The surface that the binder covered was a largely helical face of the target, a co-chaperone DjlA N-terminal domain-containing protein from Cyanophyceae. Aliphatic and aromatic side chains lay there among charged and amide groups, and short loops completed the site. The binder was a helical miniprotein of 83 residues.

Target sequence: MSYQSQKNAKSSDFFRTANSKASGIELTAPEALMAISILAVSADGKMAQEEKQTLGANHVRLFSSYSREEFQELFKKVLGLVNKYRPSDVFIAAKNGLTPKLRQTAFAIAADLVLADGVFTQEEQDLLVELWEALELKDEIGQKIMEVMIIKNCTDNS

Starting binder sequence: SERRRRIIELAEEYHELMRRYVAENYPEVLEEFREDLEEFIEVMKESEYLDKREFSTALSFAEFEFGIDYPGADEIRERILNQ

Backbone model:
């Protein structure tokens, strides 16, 4: 199965970085992972209850040692940055705060969130393909992660 | 801009609605919710790069973090997204 973007301009503007600058924005790896998740959920534009539950539940191993208060502080800090600066500038800062290996982790978390409501649309496919391309993942890795997350989030309650 | 002004007006409407609803239905979280919401609205008002999707996301997560479930909030957030 091969997923490709049909280049929906609205869904990809957060991840278009040609004219972006990340000056003054430095993110640690935890902050960068959170930022990519928030940007993906925001760009999706569908604020499904499942997306909120997944992000709030914090099942990512990088955060496994955080207390509830520490996670809330991290979340509020990153959400403030995302609302203060241009989304594409925050994305570039987040990408630069992650190793290539953690960019794969970031994409997996974001894909899980975007697909959490069990609905897989062309807009969501465009968003996720453009995200993994902007994170510079190998296409085969992006394809595998997308396929697994579609399977994981399948509800099949038609 | 005119869009920015309308979003700010909706944010203030959201603040008033949620303050009343939370006081009545979730009084134990009222003060913390109000503080977080006021902080988010101030950031939005000062931002040069106000994005309706980012702001709607911030409001939605504040509701979720405090366990607030109110369809009226969904309606206002949708109105913000339609600006």
């Amino acid at each position: 199965m091969s997923y490709q973007s049909q280049k929906n301009a609205k869904s990809s503007d957060f991840f278009r970085t040609a004219n972006s600058k990340a000056s003054g924005i430095e993110l640690t790896a935890p902050e960068a992972l959170m930022a990519i998740s928030i940007l993906a959920v925001s760009a999706d534009g569908k604020m499904a209850q499942e997306e909120k539950q997944t992000l709030g539940a914090n099942h990512v191993r990088l955060f496994s040692s955080y207390s509830r208060e520490e996670f809330q502080e991290l979340f509020k800090k990153v959400l403030g940055l995302v609302n203060k600066y241009r989304p594409s500038d925050v994305f570039i800062a987040a990408k630069n705060g992650l190793t290539p290996k953690l960019r794969q982790t970031a994409f997996a978390i974001a894909a899980d969130l975007v697909l959490a409501d069990g609905v897989f649309t062309q807009e969501e496919q465009d968003l996720l393909v453009e995200l993994w391309e902007a994170l510079e993942l190998k296409d085969e890795i992006g394809q595998k992660i997308m396929e697994v997350m579609i399977i994981k989030n399948c509800t099949d309650n038609s | 801009s005119e869009r920015r002004r309308r979003i700010i007006e909706l944010a203030e409407e959201y603040h008033e609605l949620m303050r009343r609803y939370v006081a009545e239905n979730y009084p134990e979280v009222l003060e913390e919710f109000r503080e977080d919401l006021e902080e988010f609205i101030e950031v939005m008002k000062e931002s040069e790069y106000l994005d309706k999707r980012e702001f709607s996301t911030a409001l939605s997560f504040a509701e979720f973090e405090f366990g607030i479930d109110y369809p009226g909030a969904d309606e206002i957030r949708e109105r913000i997204l339609n600006q």

All structures and binding effects were computed rather than measured, with a model scoring each interface. Each mutant was made from the best design so far, called the baseline, and compared with it. At the start, binder helix 2 lay along Lys76, Leu79, Asn83 and Lys84 of the target, while helix 3 reached from the target's Phe14 across Met47 to Phe75.

The first mutant, D51N+F61L, altered a loop aspartate that lay against the target's Phe14 and a helix 3 phenylalanine that touched its Leu55 and Phe75. Predicted binding was reduced, and the starting design remained the baseline. The model could not place this mutant reliably, so its contacts offered no explanation, and neither substitution could be blamed alone.

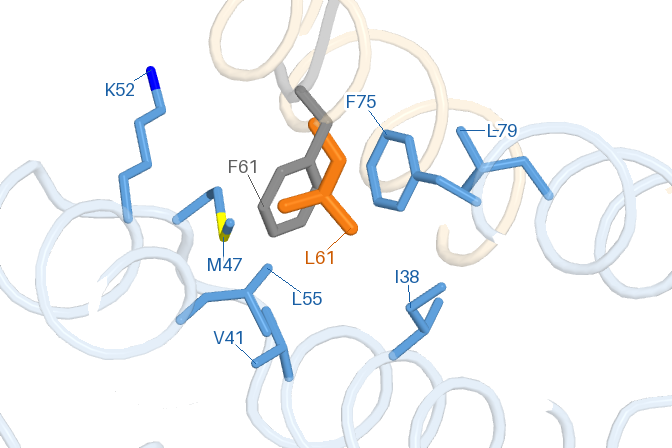
The F61L site with target residues including Ile38, Met47, Leu55 and Phe75, showing the old side chain in gray, the new one in orange and the target's residues in blue. The close-ups each come from a single predicted structure, whose polar contacts are dashed; some don't hold up in repeat predictions, and the text doesn't count them.

E54I replaced a helix 3 glutamate that sat among Phe14, Val82 and Pro87 of the target. The substitution was predicted to stabilize the complex greatly and was carried forward. Ile54 kept all three neighbors and added Asn83, although the binder's Thr57 lost its hydrogen bond to target Ser42. A carboxylate is costly to strip of water, so exchanging it for a branched hydrocarbon probably suited this nonpolar patch.

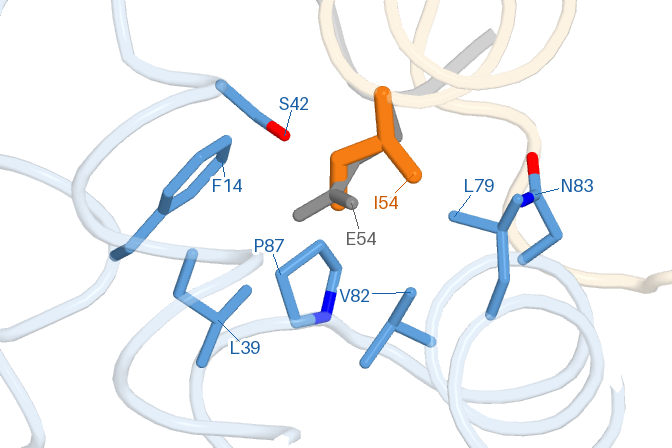
E54I among the target's Phe14, Val82, Asn83 and Pro87.

In F55V+A58S, both changes fell in helix 3, where Phe55 only grazed the target's Asn83 and Ala58 rested on its Leu79. This mutant was superior by the score and became the baseline. Val55 remained marginal to the interface, whereas Ser58 formed a hydrogen bond to target Asn83, and the bond from binder Thr57 to Ser42 returned. Pairing a small hydroxyl with an amide was a plausible source of the gain, but the serine was never tested separately.

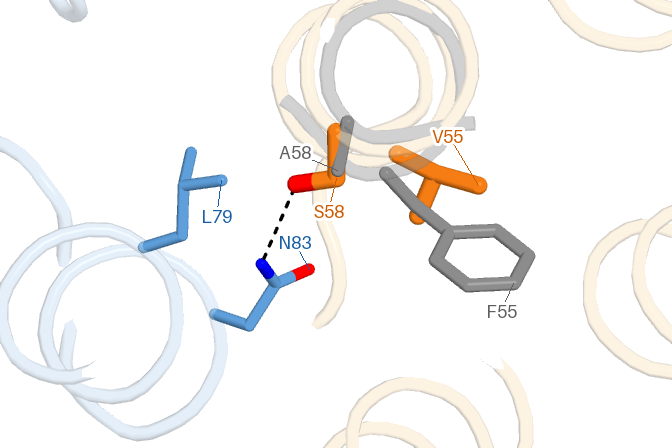
A58S and F55V beside Leu79 and Asn83 of the target.

F40L exchanged an aromatic ring in helix 2 that had leaned on the target's Leu79. Predicted binding improved, and the leucine was retained. Leu40 lay against target Asn83, and the binder's Thr57 gained contacts with Gly45 and Lys46 in a target loop. The smaller, more pliable hydrocarbon may have let the binder settle more closely onto the surface.

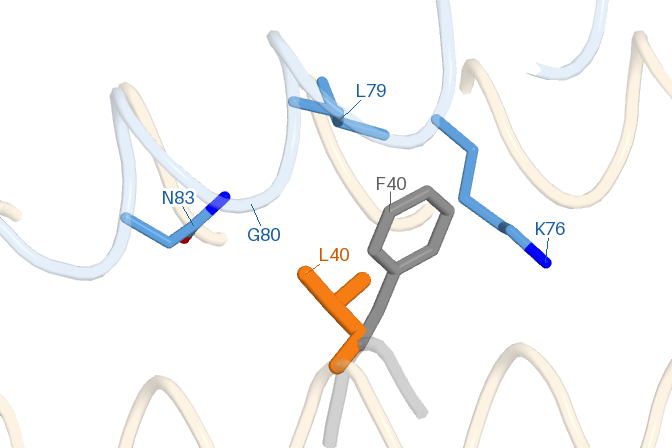
F40L with the target's Lys76, Leu79, Gly80 and Asn83.

The next mutant was F61L+E78D. By then Phe61 touched Ile38, Val41, Met47, Leu55, Phe75 and Leu79 of the target, and Glu78 in helix 4 formed a salt bridge with target Lys46. The pair was predicted to be beneficial, and both substitutions entered the baseline. Leu61 kept Ile38, Met47 and Phe75 as partners, while Asp78 scarcely reached Lys46. Elsewhere, binder Glu32 gained a hydrogen bond to target Gln72 and binder Arg53 one to the backbone of target Lys10, though binder Thr57 lost several contacts. A small repositioning may have outweighed these losses. Since F61L had also been in the first mutant, that earlier setback might have reflected either D51N or the different surrounding sequence.

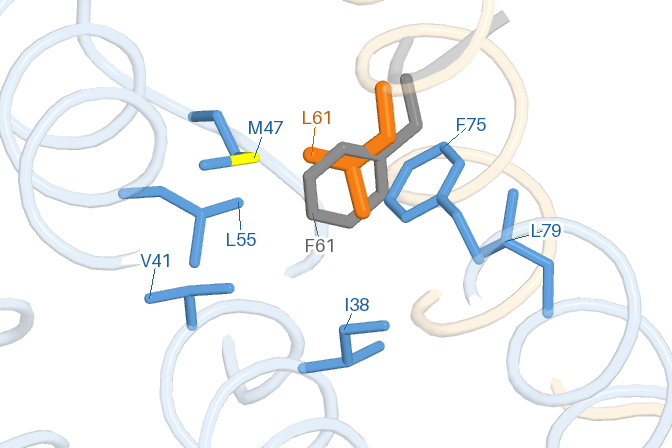
F61L amid Ile38, Val41, Met47, Leu55, Phe75 and Leu79 of the target.

E32D+I54V shortened two binder side chains: Glu32, hydrogen-bonded to the target's Gln72, and Ile54, seated against its Phe14, Val82, Asn83 and Pro87. Predicted binding was essentially unchanged, and the baseline stood. Asp32 had no lasting partner, and Val54 held only Phe14 and Val82. The hydrogen bond therefore seemed dispensable, and a smaller branched hydrocarbon apparently covered enough of the nonpolar patch.

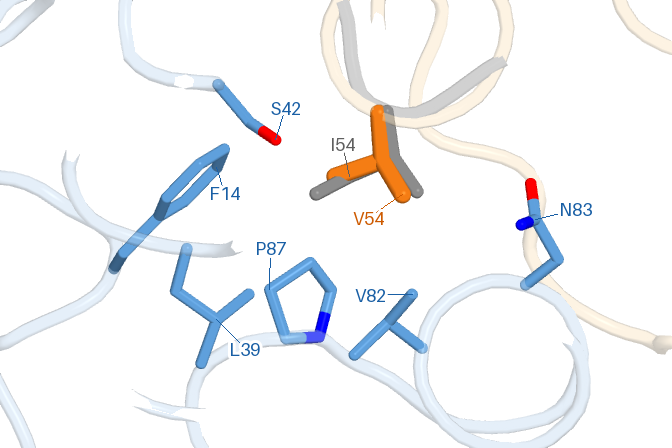
I54V facing the target's Phe14, Val82, Asn83 and Pro87.

Two acidic residues were replaced in E39H+D78R. Glu39 in helix 2 had formed a salt bridge with target Lys76, and Asp78 had been at the limit of contact with target Lys46. The combination was predicted to be neutral and was not kept. His39 only brushed Lys76, and Arg78 made no persistent contact with the target. Exposed ion pairs often contribute little because water competes for both partners, which may have been the case here.

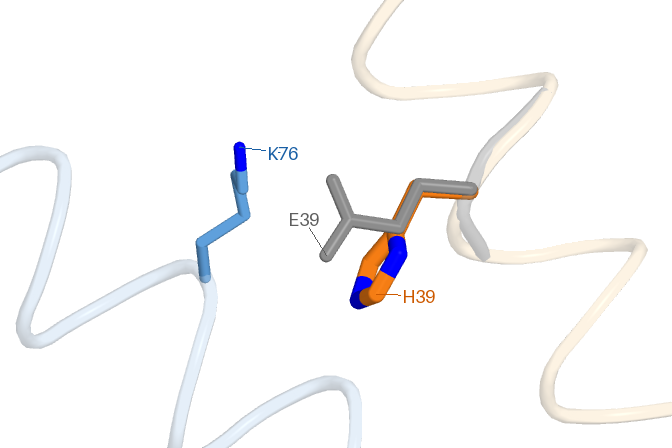
E39H next to Lys76 of the target.

D78A removed the same helix 4 carboxylate, with its glancing approach to target Lys46, without any other change. The mutant was level with the baseline by the score and was set aside. Ala78 found no steady partner, and binder Glu32 lost its bond to target Gln72. The similar showing of aspartate, arginine and alanine suggested that position 78 mattered little.

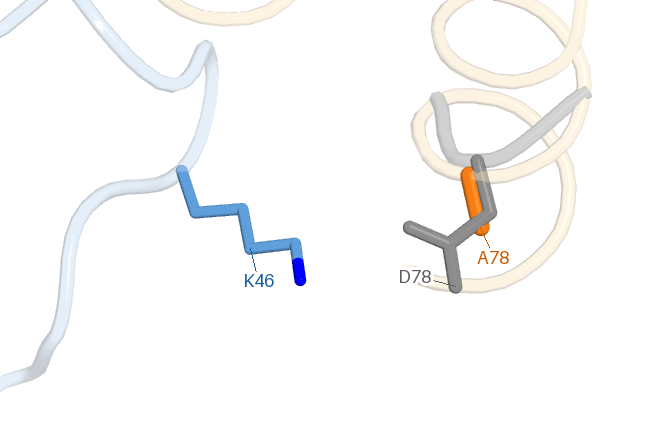
D78A near the target's Lys46.

L40H put an imidazole in place of the helix 2 leucine, which in this baseline touched both Leu79 and Asn83 of the target. It was predicted to destabilize the complex severely and was rejected. His40 retained only Leu79, and further away the binder's Asp36 and Leu61 lost their packing against target Lys76 and Ile38, respectively. A polar ring was probably poorly compensated for losing water at this site. The order of leucine, then phenylalanine, then histidine suggested that both nonpolar character and shape counted.

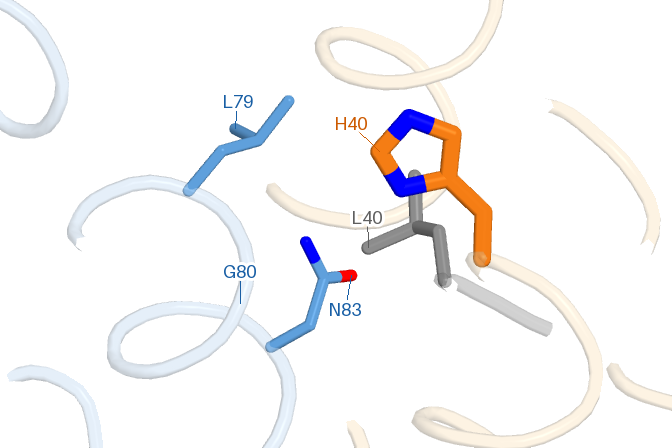
L40H with Leu79, Gly80 and Asn83 of the target.

R53K+E65F changed both ends of helix 3. Arg53 had made a salt bridge to the target's Asp13, a hydrogen bond to its Lys10 backbone and contacts with its Phe14, Asp44 and Gly45; Glu65 had touched target Phe75. The net effect was predicted to be neutral, so the baseline was kept. Lys53 bonded to the backbone of target Ala43 and stayed against Asp44 and Gly45, while Phe65 spread over the target's Arg68, Phe71, Gln72 and Phe75. New aromatic packing may have offset the lost arginine contacts, or both substitutions may have had little effect.

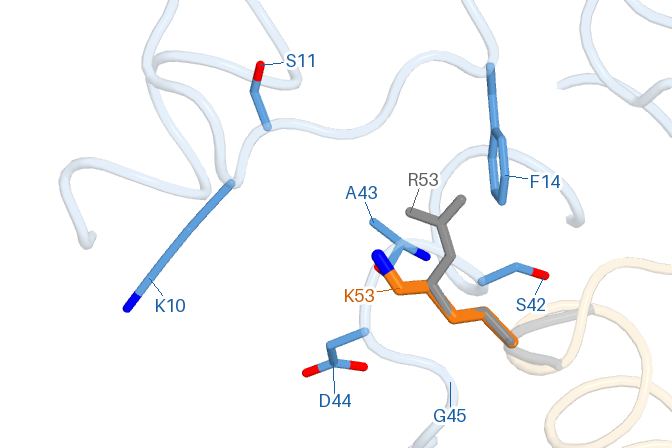
R53K alongside the target's Lys10, Phe14, Ala43, Asp44 and Gly45.

L61W enlarged the helix 3 side chain that met Ile38, Met47 and Phe75 of the target. The mutant was inferior by the score and was dropped. Trp61 reached the target's Met47, Lys52, Leu55, Phe75 and Leu79 but no longer Ile38, and the binder's Glu32, Asp36 and Glu65 each gave up a contact. The bulky indole may have propped neighboring parts of the interface apart, so that touching more residues did not amount to a better fit.

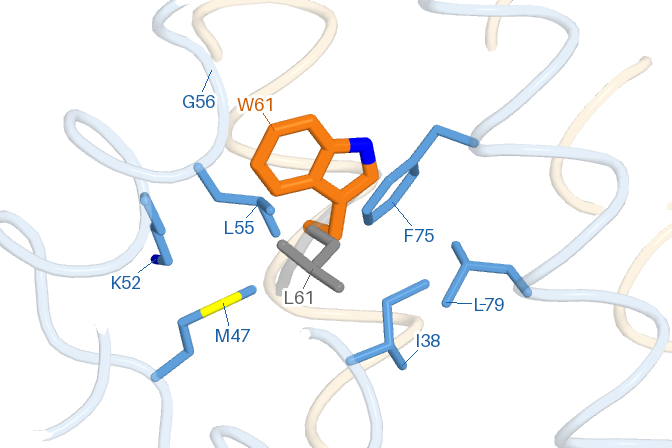
L61W surrounded by target residues including Ile38, Met47, Lys52, Leu55 and Phe75.

In V43D+S60A, the helix 2 valine had lain on the target's Gly80, Asn83 and Lys84, and the helix 3 serine had been hydrogen-bonded to its Lys52. Predicted binding stayed about the same, and neither substitution was adopted. Asp43 kept Gly80 and Lys84, Ala60 touched target Met47, and binder Glu46 gained a salt bridge to Lys84. These new contacts may have balanced the loss of the Lys52 bond and of another between binder Ser47 and the Asn83 backbone.

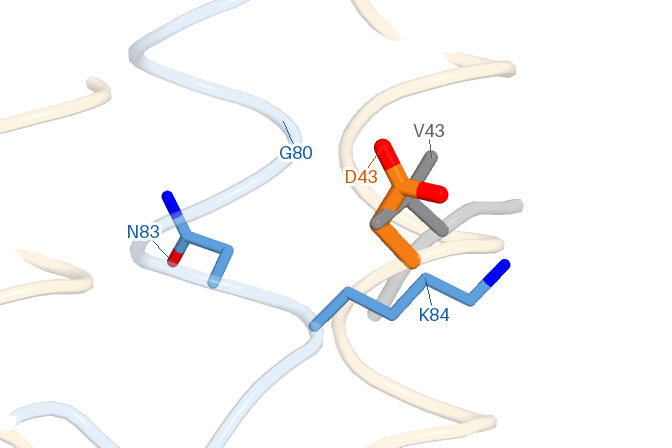
V43D beside Gly80, Asn83 and Lys84 of the target.

F64T took away a ring near the end of helix 3 that had rested on the target's Lys52. It was predicted neither to stabilize nor to destabilize the complex appreciably, and the baseline stood. Thr64 hardly reached Lys52, and the binder's Ser60 lost its hydrogen bond to that lysine. Together with the preceding mutant, this suggested that contacts with Lys52 contributed little.

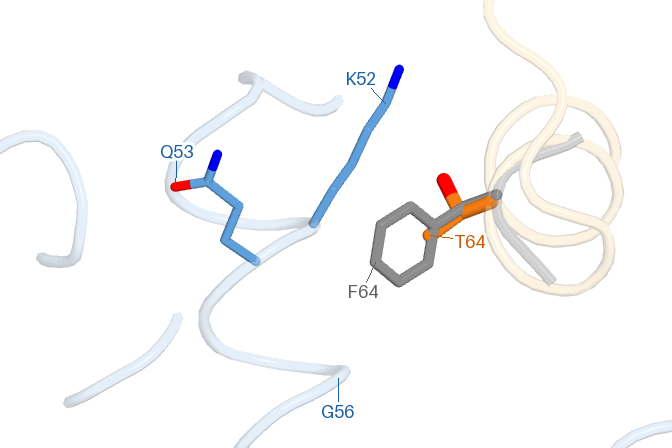
F64T with the target's Lys52, Gln53 and Gly56.

V43N placed an uncharged amide where the binder's valine had met Gly80, Asn83 and Lys84 of the target. The substitution was predicted to be neutral and was not carried forward. Like the aspartate, Asn43 kept Gly80 and Lys84, and the salt bridge from binder Glu46 to Lys84 appeared as hydrogen bonds from binder Ser47 and Tyr49 were lost. The position was probably exposed enough to accept a small polar group.

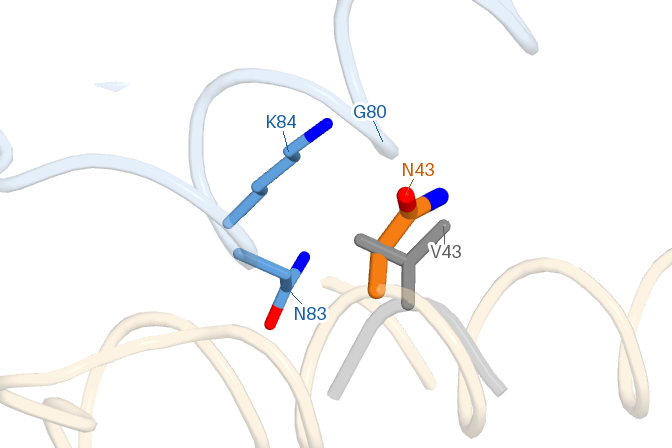
V43N against the target's Gly80, Asn83 and Lys84.

V43I+D51L lengthened that same valine and replaced the loop residue Asp51, which lay on the target's Phe14 and near the like charge of its Asp13. The pair was predicted to be strongly deleterious and was discarded. No reliable binding arrangement emerged, so contacts could not explain the result. Both mutants that altered Asp51 fared poorly, hinting that it might help organize the loop before helix 3, but each carried a second substitution.

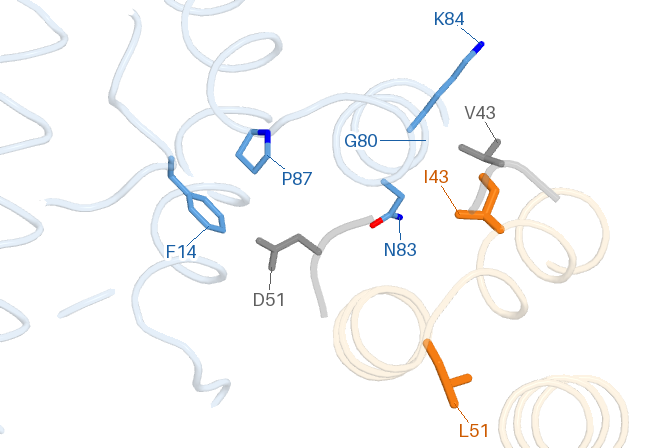
V43I and D51L with Phe14, Gly80, Asn83, Lys84 and Pro87 of the target.

M44Y+R53I replaced a helix 2 methionine that touched target Asn83, along with the arginine that engaged the target's Lys10, Asp13, Phe14, Asp44 and Gly45. Predicted binding was sharply reduced, leaving the baseline in place. The model again gave no dependable placement for the binder. Isoleucine could not have supplied the polar bonds made by arginine or lysine, and tyrosine might have crowded Asn83, but the two possibilities were not separated.

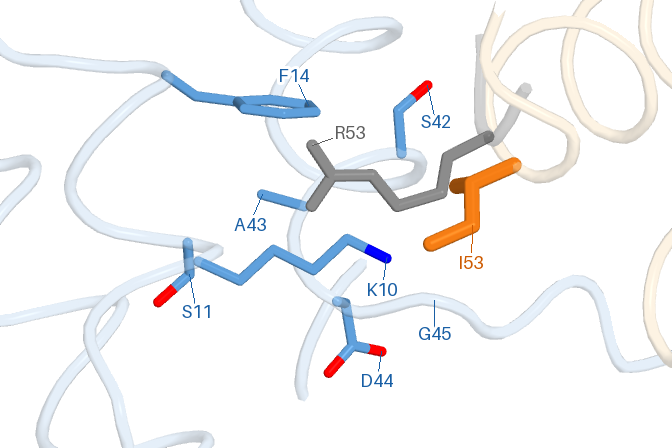
R53I with target residues including Lys10, Phe14, Asp44 and Gly45.

The best design overall was F40L+E54I+F55V+A58S+F61L+E78D. Its predicted binding was greatly improved over that of the starting design, and its interface was modelled with confidence.

Final binder sequence: SERRRRIIELAEEYHELMRRYVAENYPEVLEEFREDLEELIEVMKESEYLDKRIVSTSLSLAEFEFGIDYPGADEIRDRILNQ

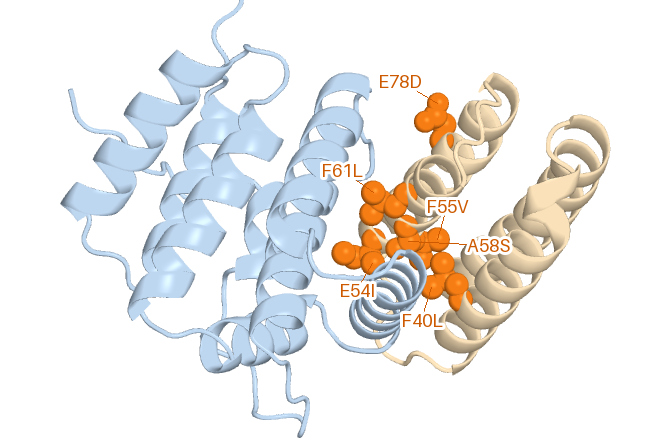
The whole final complex, with the target in pale blue, the binder in pale orange and the side chains that differ from the start as orange spheres.

Above all, the predictions favored medium-sized aliphatic side chains on this target's nonpolar patches. The clearest cases were isoleucine at binder position 54, against Phe14, Val82 and Pro87, and leucine at position 40, against Leu79 and Asn83. At position 61, facing the target's Ile38, Met47 and Phe75, leucine was preferred to tryptophan. With less certainty, because the evidence came from double mutants, they favored a serine at 58 to bond with target Asn83, a basic residue at 53 and retention of the binder's Asp51 and Met44.

Binder positions 32, 39, 60, 64, 65 and 78 tolerated the changes tried, and position 43 accepted small polar residues. The predictions argued against a carboxylate at 54, a polar ring at 40 and a very bulky ring at 61, and they counseled caution in trading the charged residues at 51 and 53 for hydrocarbons.